Mutations in an antibody Fv designed against a flavobacterial STAS/SEC14 domain-containing protein

Target, a STAS/SEC14 domain-containing protein from Flavobacteriia (possibly one domain of it): MINQLESKKENTLIYEFSEFITQYDIKKIEKDIEKVLKNRDKVNLMLYVHVEGENIASFVEEFRAGIKYWNKLNKIAYIGKKEKWARWVVIDNFFTKFKEKYFELDDIERAWKWLNE

Starting Fv: VH: EVQLQESGPSLVKPSQTLSLTCSVTGDSVKDGSWSWIRKFPGNKLEYMGYINYEGNVNYHPSLKSRISITRDTSKNQHYLQLSSVTTEDTATYYCANNFADYWGEGTLVTVSA VL: DIVLTQSPATLSVTPGDSVSLSCRASQSVRKSLHWYQQKSHESPRLLIKYASTLESGIPSRFSGSGSGTDFTLSINSVETEDFGMYFCQQGYGGQATFGGGTKLEIK

In silico complex, binder last:
């Protein structure tokens, strides 16, 4: 369900999801965030989201609703297929304390640039 | 801790432009999203709009033709302009951060001839 | 536009009572429904985010539930400091609207 990927940056955690996100997945992410916060003030996330359509909206809403470290998250990059994310999710920092941005799989270098700005 | 403070005139004549400033301390205006909300007599709240960390704006549709939200990141301020006001624009105006967990104290603006 | 209807408009209770406040949306907002409290002479304060998540520093006697169109804010054993206005807010689809509010007052 959740698969953690190796990250180049100590302040950035990377996860891959082939299905919906659960409360147990969020708890795992939170434990990993706690480890990073021992040496950092803020944490970035890169989330590969392999779901489509309205399932994208459900994924983002469940993540926003469940995660407790809003003040300790800096940027979240959602990485997914090219199609139509804007139809299903508004991602522009309006309803969260952390910054969010969507990137396509072939734009991963732009995602890293944005996370490190 | 984030603090916000509204400033501007308390009395504006009909047809004029209402201009308010929000001064922010404890956070950088460049790194957040900032909103304006007003409370009418009778305790009704209206979310007027916001400016996000990239400088893009989103306005309530009923206000879109007369509202402008801008920012000055060097002064750590953001601004509301509302043109062509009427007595129906009389309200307490609040600035807030995104998600509005930090609000200013509010400033009453009366629109009267 | 998504309309939020709060009921009742006024709720008169004695400290120690448990109460529920309702917010109904004109169309689904999923879990993007948030609750604010505004006491006299104060700015609004966020209580609950995303229907059920308690904001840091808010007492555990507050809780929220619901999804889609029907939402409830519950206060278990109302305290004297809880009297004031309560507003729901939705932010689904990038447009925020507020409900009309519920006044919680001493009986």
């Amino acid at each position: 369900m959740i698969n953690q990927l190796e990250s180049k940056k100590e302040n950035t955690l990377i996860y891959e999801f082939s299905e919906f996100i659960t409360q147990y997945d969020i708890k795992k992410i939170e434990k990993d965030i706690e480890k990073v916060l021992k040496n950092r003030d803020k944490v970035n996330l890169m989330l590969y989201v392999h779901v489509e359509g309205e399932n994208i909206a459900s994924f983002v809403e469940e993540f926003r609703a469940g995660i407790k470290y809003w003040n300790k998250l800096n940027k979240i990059a959602y990485i997914g297929k090219k199609e139509k994310w804007a139809r299903w999710v508004v991602i522009d920092n309006f309803f969260t304390k952390f910054k969010e941005k969507y990137f396509e799989l072939d734009d991963i270098e732009r995602a890293w640039k944005w996370l490190n700005e | 801790e984030v603090q916000l403070q509204e400033s501007g005139p308390s009395l504006v004549k009909p047809s004029q432009t209402l201009s308010l400033t929000c001064s922010v301390t404890g956070d950088s205006v460049k790194d957040g999203s900032w909103s304006w909300i007003r409370k009418f007599p009778g305790n009704k709240l209206e979310y007027m709009g916001y400016i996000n960390y990239e400088g893009n704006v989103n306005y309530h549709p009923s206000l879109k033709s007369r509202i402008s939200i801008t920012r000055d990141t060097s002064k750590n301020q953001h601004y509301l302009q509302l043109s062509s006001v009427t007595t129906e624009d009389t309200a307490t105006y609040y600035c807030a951060n995104n998600f509005a967990d930090y609000w200013g104290e509010g400033t009453l603006v009366t629109v009267s001839a | 536009d998504i309309v939020l209807t709060q009921s009742p408009a006024t709720l008169s209770v004695t400290p120690g009572d448990s109460v529920s406040l309702s917010c109904r949306a004109s169309q689904s907002v999923r879990k993007s429904l948030h609750w604010y409290q505004q006491k006299s002479h104060e700015s609004p304060r966020l209580l609950i985010k995303y229907a059920s998540t308690l904001e840091s520093g808010i007492p555990s006697r507050f809780s929220g539930s619901g999804s889609g169109t029907d939402f409830t804010l519950s206060i278990n054993s109302v305290e004297t400091e809880d009297f004031g206005m309560y507003f729901c807010q939705q932010g689904y689809g990038g447009q925020a609207t507020f409900g009309g509010g519920t006044k919680l007052e001493i009986k």

Heavy- and light-chain residues carry the prefixes H: and L:, target residues carry none, and numbering is sequential along each chain. All structures, and all verdicts on whether a mutation helps, harms or leaves binding alone, are computed rather than measured.

The site comprises the target's V90–K97 loop, the following strand (K99–K101) and helical residues including E54, E61, E62, R64, A65 and W70. The heavy chain mainly meets the loop and strand, and the light chain the helices and loop. Each mutant is made from and compared with the best design so far, called the parent.

(1) L:G91S, L:G93K and L:G94R add side chains to CDR-L3, where L:G91 grazes F95 and the other two glycines graze V90. Predicted binding is essentially unchanged, and the starting Fv remains the parent. L:S91 rests against F94 and F95, L:K93 brushes F94, and L:R94 contacts V90 and forms a salt bridge with D92. The added contacts do not explain the lack of gain.

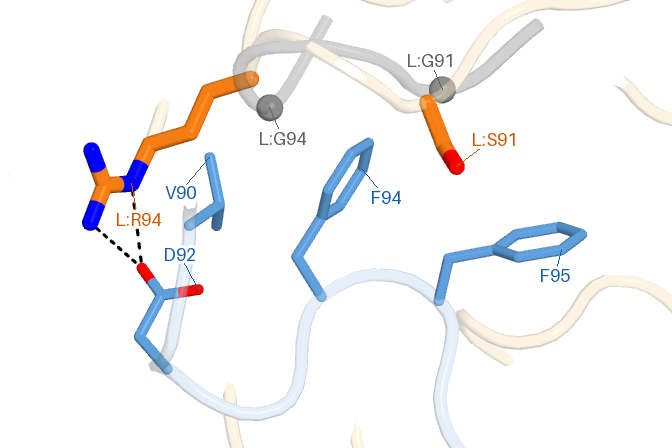
L:G94R and L:G91S near V90, D92, F94 and F95, with old side chains in gray, new ones in orange and target residues in blue. The close-ups each come from a single predicted structure, whose polar contacts are dashed; the text counts only contacts that most of the models share.

(2) H:D101W replaces a CDR-H3 aspartate that lies against K97 and forms a salt bridge with it. The mutant is predicted to bind worse and is not kept. The tryptophan contacts W70 and K97, but the extra surface apparently does not make up for the lost charge pair.

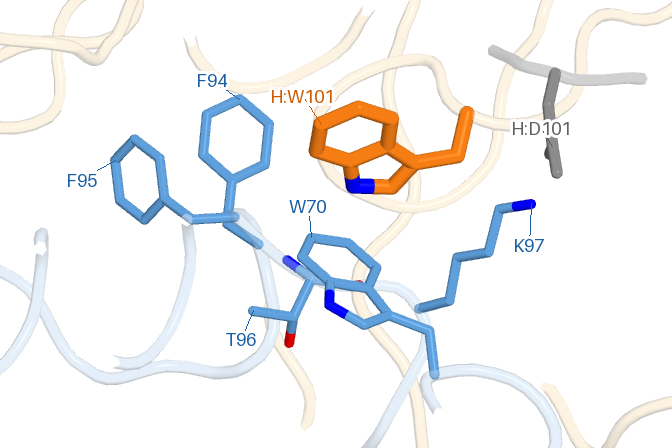
H:D101W with W70 and loop residues F94 to K97.

(3) H:Y50L changes a CDR-H2 tyrosine that hydrogen-bonds to D92 and sits against F94. It comes out behind in the prediction, so the tyrosine stays. Leucine preserves the F94 contact but has no hydroxyl to offer D92, which probably accounts for the loss.

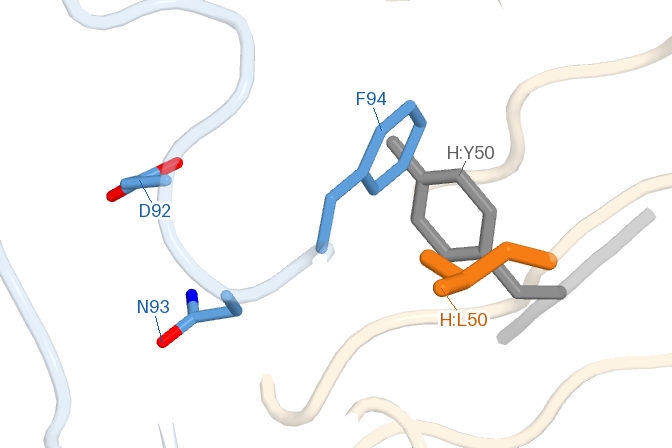
H:Y50L beside D92, N93 and F94.

(4) H:N52G and H:Y53W in CDR-H2 are combined with H:F99G in CDR-H3. In the parent, H:N52 just reaches D92, H:Y53 contacts N93 and K99 and hydrogen-bonds to the E100 backbone, and H:F99 lies against W70 and F95. Predicted binding is improved, and this mutant becomes the parent. H:G52 has no stable contact, H:W53 lies against N93, K99 and W114, and H:G99 forms a main-chain hydrogen bond with the F95 backbone. Elsewhere, L:R30 gains contact with A57 and L:K49 with F95, while hydrogen bonds are lost from H:Y50 to D92, H:N98 to N93 and L:Y50 to F95. Removing the phenyl ring may let CDR-H3 approach the target loop, but no single mutation can be credited.

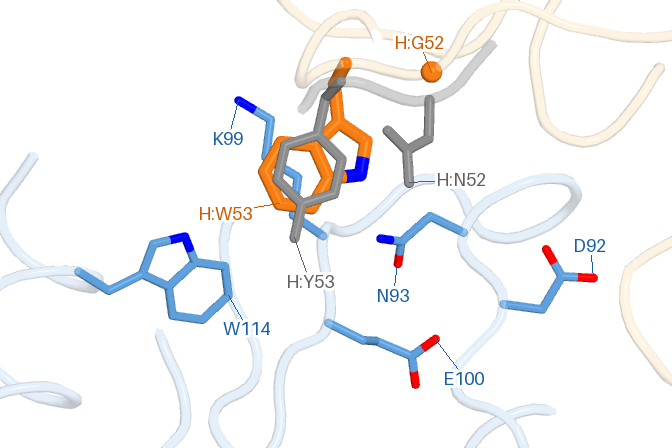
H:Y53W and H:N52G with D92, N93, K99, E100 and W114.

(5) L:Y50E puts a carboxylate in place of a CDR-L2 ring that nestles among R64, A65, W70 and F95. Predicted binding is sharply reduced, and the parent is retained. The mutant cannot be placed reliably on the target, so its contacts are unknown. A charge is probably ill suited to this largely nonpolar patch, even with R64 nearby.

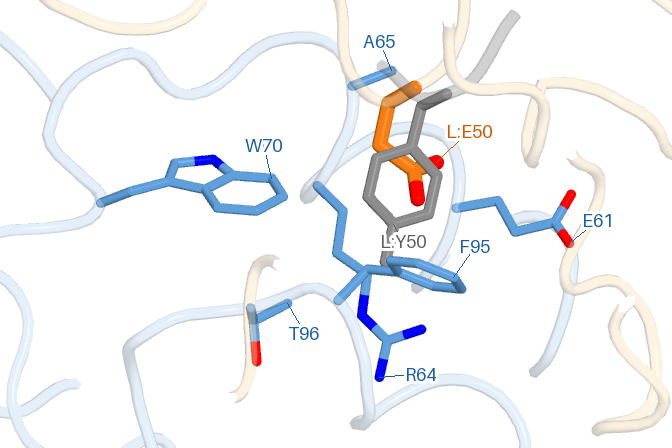
L:Y50E with E61, R64, A65, W70 and F95.

(6) H:W53A, L:S32R and L:Y50S are made together. H:W53 contacts N93, K99 and W114, L:S32 in CDR-L1 has no consistent partner, and L:Y50 contacts R64, A65, W70 and F95. The mutant comes out far behind in the prediction and is dropped. No dependable model of the complex emerges. Losing two aromatic side chains is a plausible cause, although the arginine may also contribute.

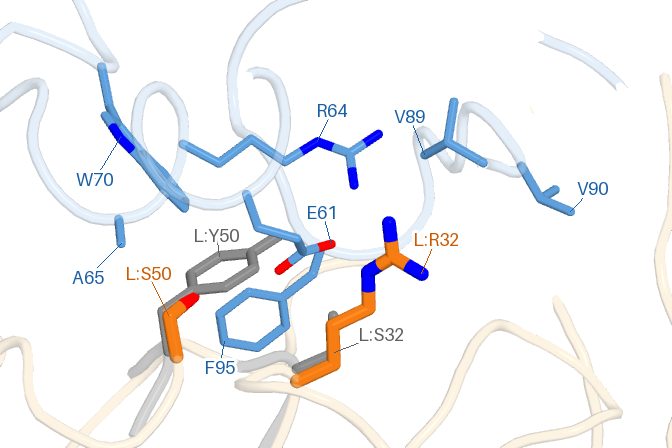
L:Y50S and L:S32R overlaid on the parent's pose, near E61, R64, W70, V90 and F95.

(7) L:K49N alters a framework lysine that lies along W70 and F95. This mutant is predicted to bind worse, and the lysine is kept. Asparagine retains only W70, L:L46 also loses F95, and the backbone hydrogen bond of H:G99 moves from F95 to F94. The long aliphatic stem of lysine seems to help seat F95.

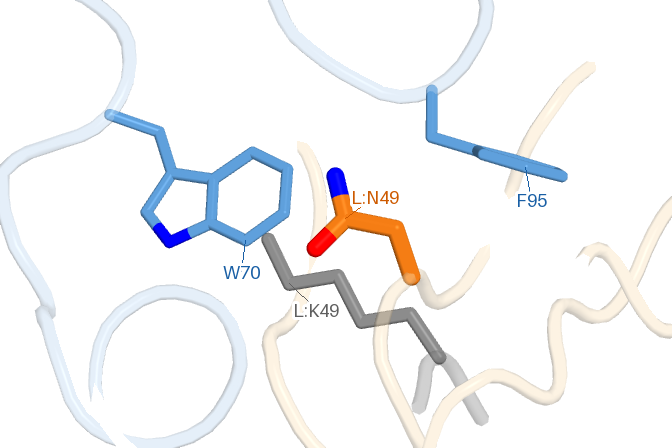
L:K49N next to W70 and F95.

(8) H:G52N and H:G99F restore two starting residues, alongside L:Y92F in CDR-L3. Of the residues replaced, only H:G99 has a steady contact, its backbone hydrogen bond with F95. Predicted binding is reduced, and the parent stands. H:F99 contacts W70 without making that bond, while H:N52 brushes D92 and L:F92 brushes E61. Hydrogen bonds appear from H:Y50 to D92, L:K31 to E61 and L:Y50 to F95, but H:N98 loses its bond to T96 and L:K49 its contact with F95. The result fits a benefit from glycine at H:99, without separating it from the other mutations.

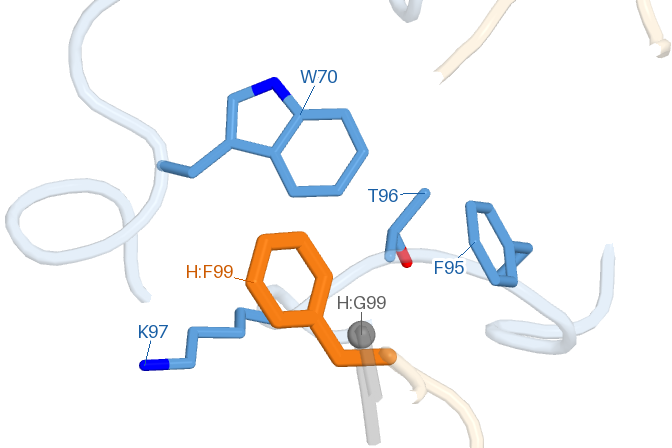
H:G99F with W70, F95, T96 and K97.

(9) H:D101W, L:S32F and L:G91K are combined. H:D101 pairs with K97, L:S32 has no stable contact, and L:G91 only skims D92. The mutant is predicted to bind far worse and is set aside. Its position on the target is uncertain. H:D101W is unfavorable alone in mutant 2 and probably contributes, but the effects of the light-chain mutations are unresolved.

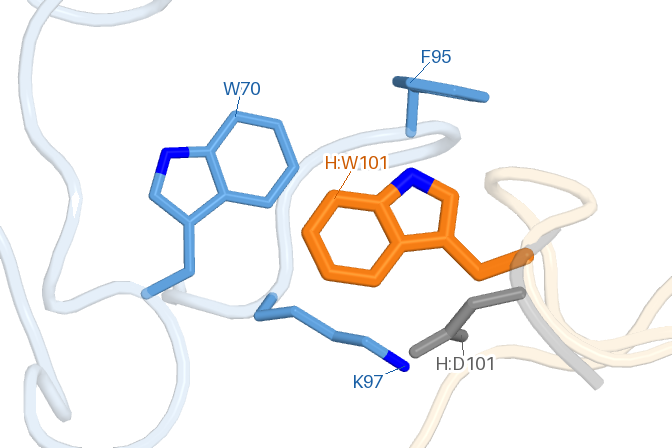
H:D101W overlaid on the parent's pose, with W70, F95 and K97.

(10) L:S32Y enlarges the CDR-L1 serine, which hydrogen-bonds to E61 in the starting Fv but has no steady contact in the parent. Predicted binding is greatly improved, and the mutation is carried forward. The tyrosine lies against E61 and V90 and hydrogen-bonds to R64. Its ring probably fills a gap between the target's helix and loop that serine cannot span. This appears to outweigh the loss of the L:R30 contact with A57 and the L:K31 salt bridge with E62.

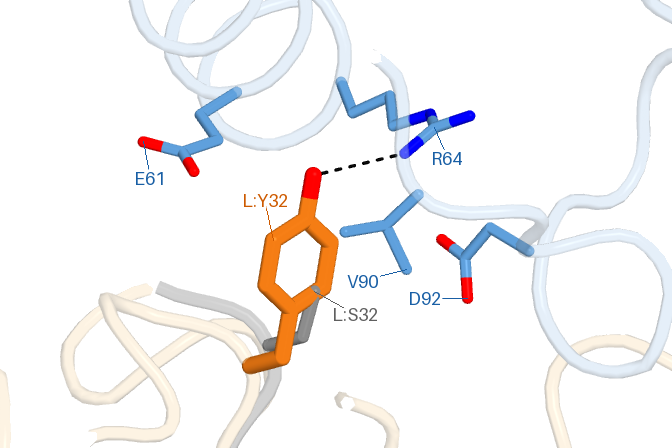
L:S32Y among E61, R64, V90 and D92.

(11) L:K31R exchanges the neighboring lysine, now in only glancing contact with E61, for another basic residue. The mutant comes out ahead in the prediction and becomes the parent. Arginine forms a salt bridge with E62, and H:Y50 gains a hydrogen bond to N93. The longer side chain and broad guanidinium group may reach E62 more easily than lysine does beside L:Y32.

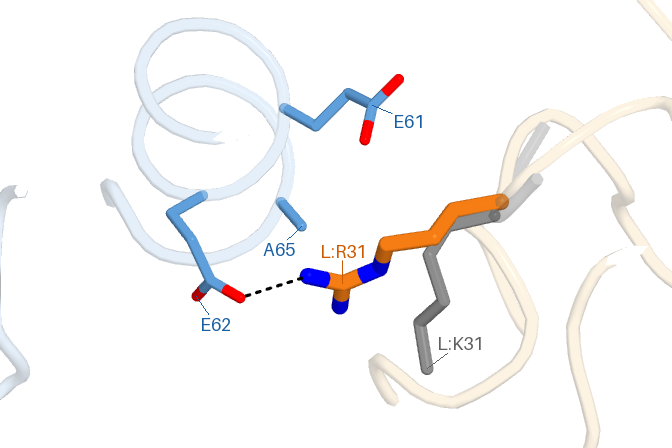
L:K31R with E61, E62 and A65.

(12) L:R30F replaces a CDR-L1 arginine that forms salt bridges with E54 and E61 and rests against the latter. Predicted binding is much reduced, and the arginine stays. Phenylalanine only grazes A57 and E61. L:R31 gains contacts with E61 and H:Y47 with F94, whereas H:S33 loses F94, H:W53 loses K101 and H:N98 loses F95. The likeliest cause is the removal of a positive charge from the acidic face of the helix.

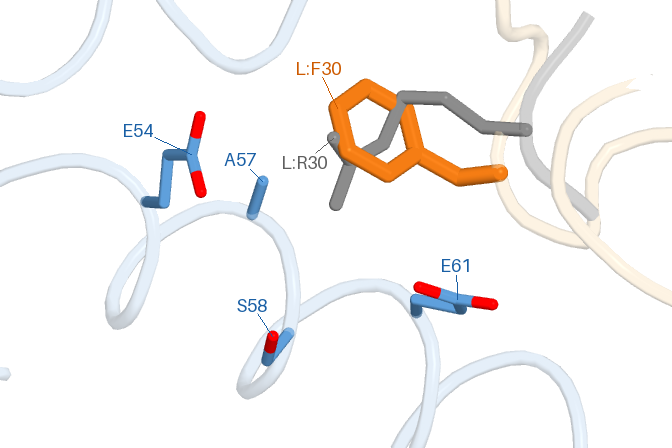
L:R30F facing E54, A57, S58 and E61.

(13) H:S33M, H:W53A and L:R31Q span both chains. H:S33 in CDR-H1 hydrogen-bonds to the N93 backbone and touches F94, H:W53 now lies against K99 and K101, and L:R31 pairs with E62. In the prediction this mutant falls far behind, and it is not kept. No trustworthy pose is obtained. The mutations remove a hydroxyl, a large ring and a charge, any of which could matter.

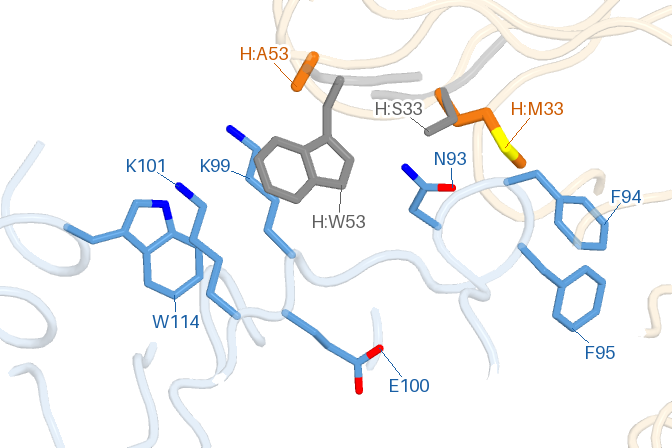
H:S33M and H:W53A overlaid on the parent's pose, near N93, F94, K99, K101 and W114.

(14) H:D31Y changes the CDR-H1 aspartate that forms a salt bridge with K99. The mutant is predicted to bind much worse, leaving the parent in place. Tyrosine scarcely reaches K99, H:Y50 loses its bond to N93, and H:W53 loses K101. As at H:101, an aromatic ring seems a poor substitute for a carboxylate facing a target lysine.

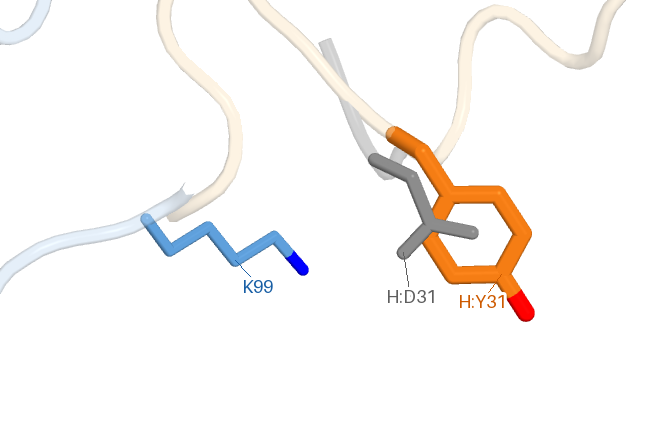
H:D31Y beside K99.

(15) L:R30L puts an aliphatic side chain in place of the arginine paired with E54 and E61. Predicted binding is strongly reduced, and the mutation is discarded. Leucine still lies against E61 but cannot form salt bridges. Other contacts shift too: H:Y47 gains F94 and H:A100 gains F95, while H:Y50 loses its bond to N93 and H:W53 loses K101. Together with mutant 12, this suggests that nonpolar contact cannot replace charge at L:30.

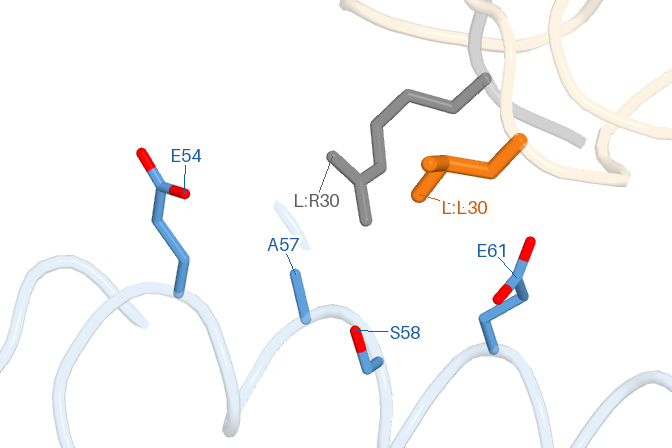
L:R30L facing E54, A57, S58 and E61.

The best design overall is mutant 11, which carries H:N52G, H:Y53W, H:F99G, L:K31R and L:S32Y. It is predicted to bind far better than the starting Fv, and its interface is modelled with confidence.

Final Fv: VH: EVQLQESGPSLVKPSQTLSLTCSVTGDSVKDGSWSWIRKFPGNKLEYMGYIGWEGNVNYHPSLKSRISITRDTSKNQHYLQLSSVTTEDTATYYCANNGADYWGEGTLVTVSA VL: DIVLTQSPATLSVTPGDSVSLSCRASQSVRRYLHWYQQKSHESPRLLIKYASTLESGIPSRFSGSGSGTDFTLSINSVETEDFGMYFCQQGYGGQATFGGGTKLEIK

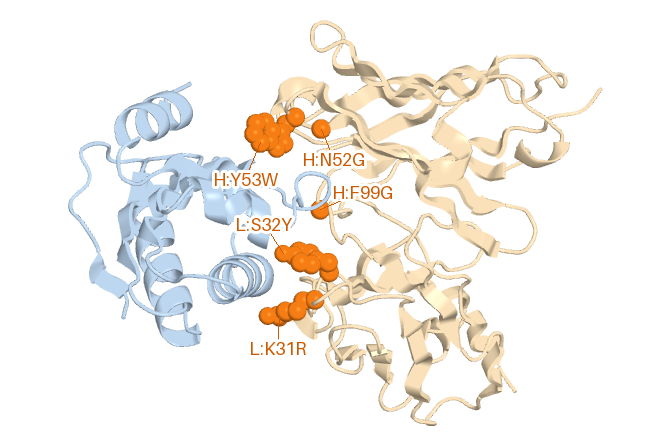
The whole final complex, with the target in pale blue, the Fv in pale orange and side chains that differ from the start as orange spheres.

The predictions favor a binder that surrounds the target's F94 and F95 and matches the charges on either side. H:S33, H:Y50 and L:A96 meet F94, while H:N98, L:H34, L:L46, L:K49 and L:Y50 enclose F95. Tyrosine, which offers both a ring and a hydroxyl, is favored at H:50, L:50 and L:32, where it gives the largest predicted gain from a single mutation. Arginines at L:30 and L:31 suit the acidic E54, E61 and E62, and aspartates at H:31 and H:101 suit K99 and K97. Glycines at H:52 and H:99 and tryptophan at H:53 are favored as a set, with H:G99 bonded to the loop backbone and H:W53 against the strand lysines.

The predictions disfavor trading the salt bridges for aromatic or aliphatic bulk, shortening L:K49 to asparagine, and replacing the tyrosine at H:50 with leucine or at L:50 with glutamate. Extra contacts alone, as in the CDR-L3 mutant, need not improve predicted binding.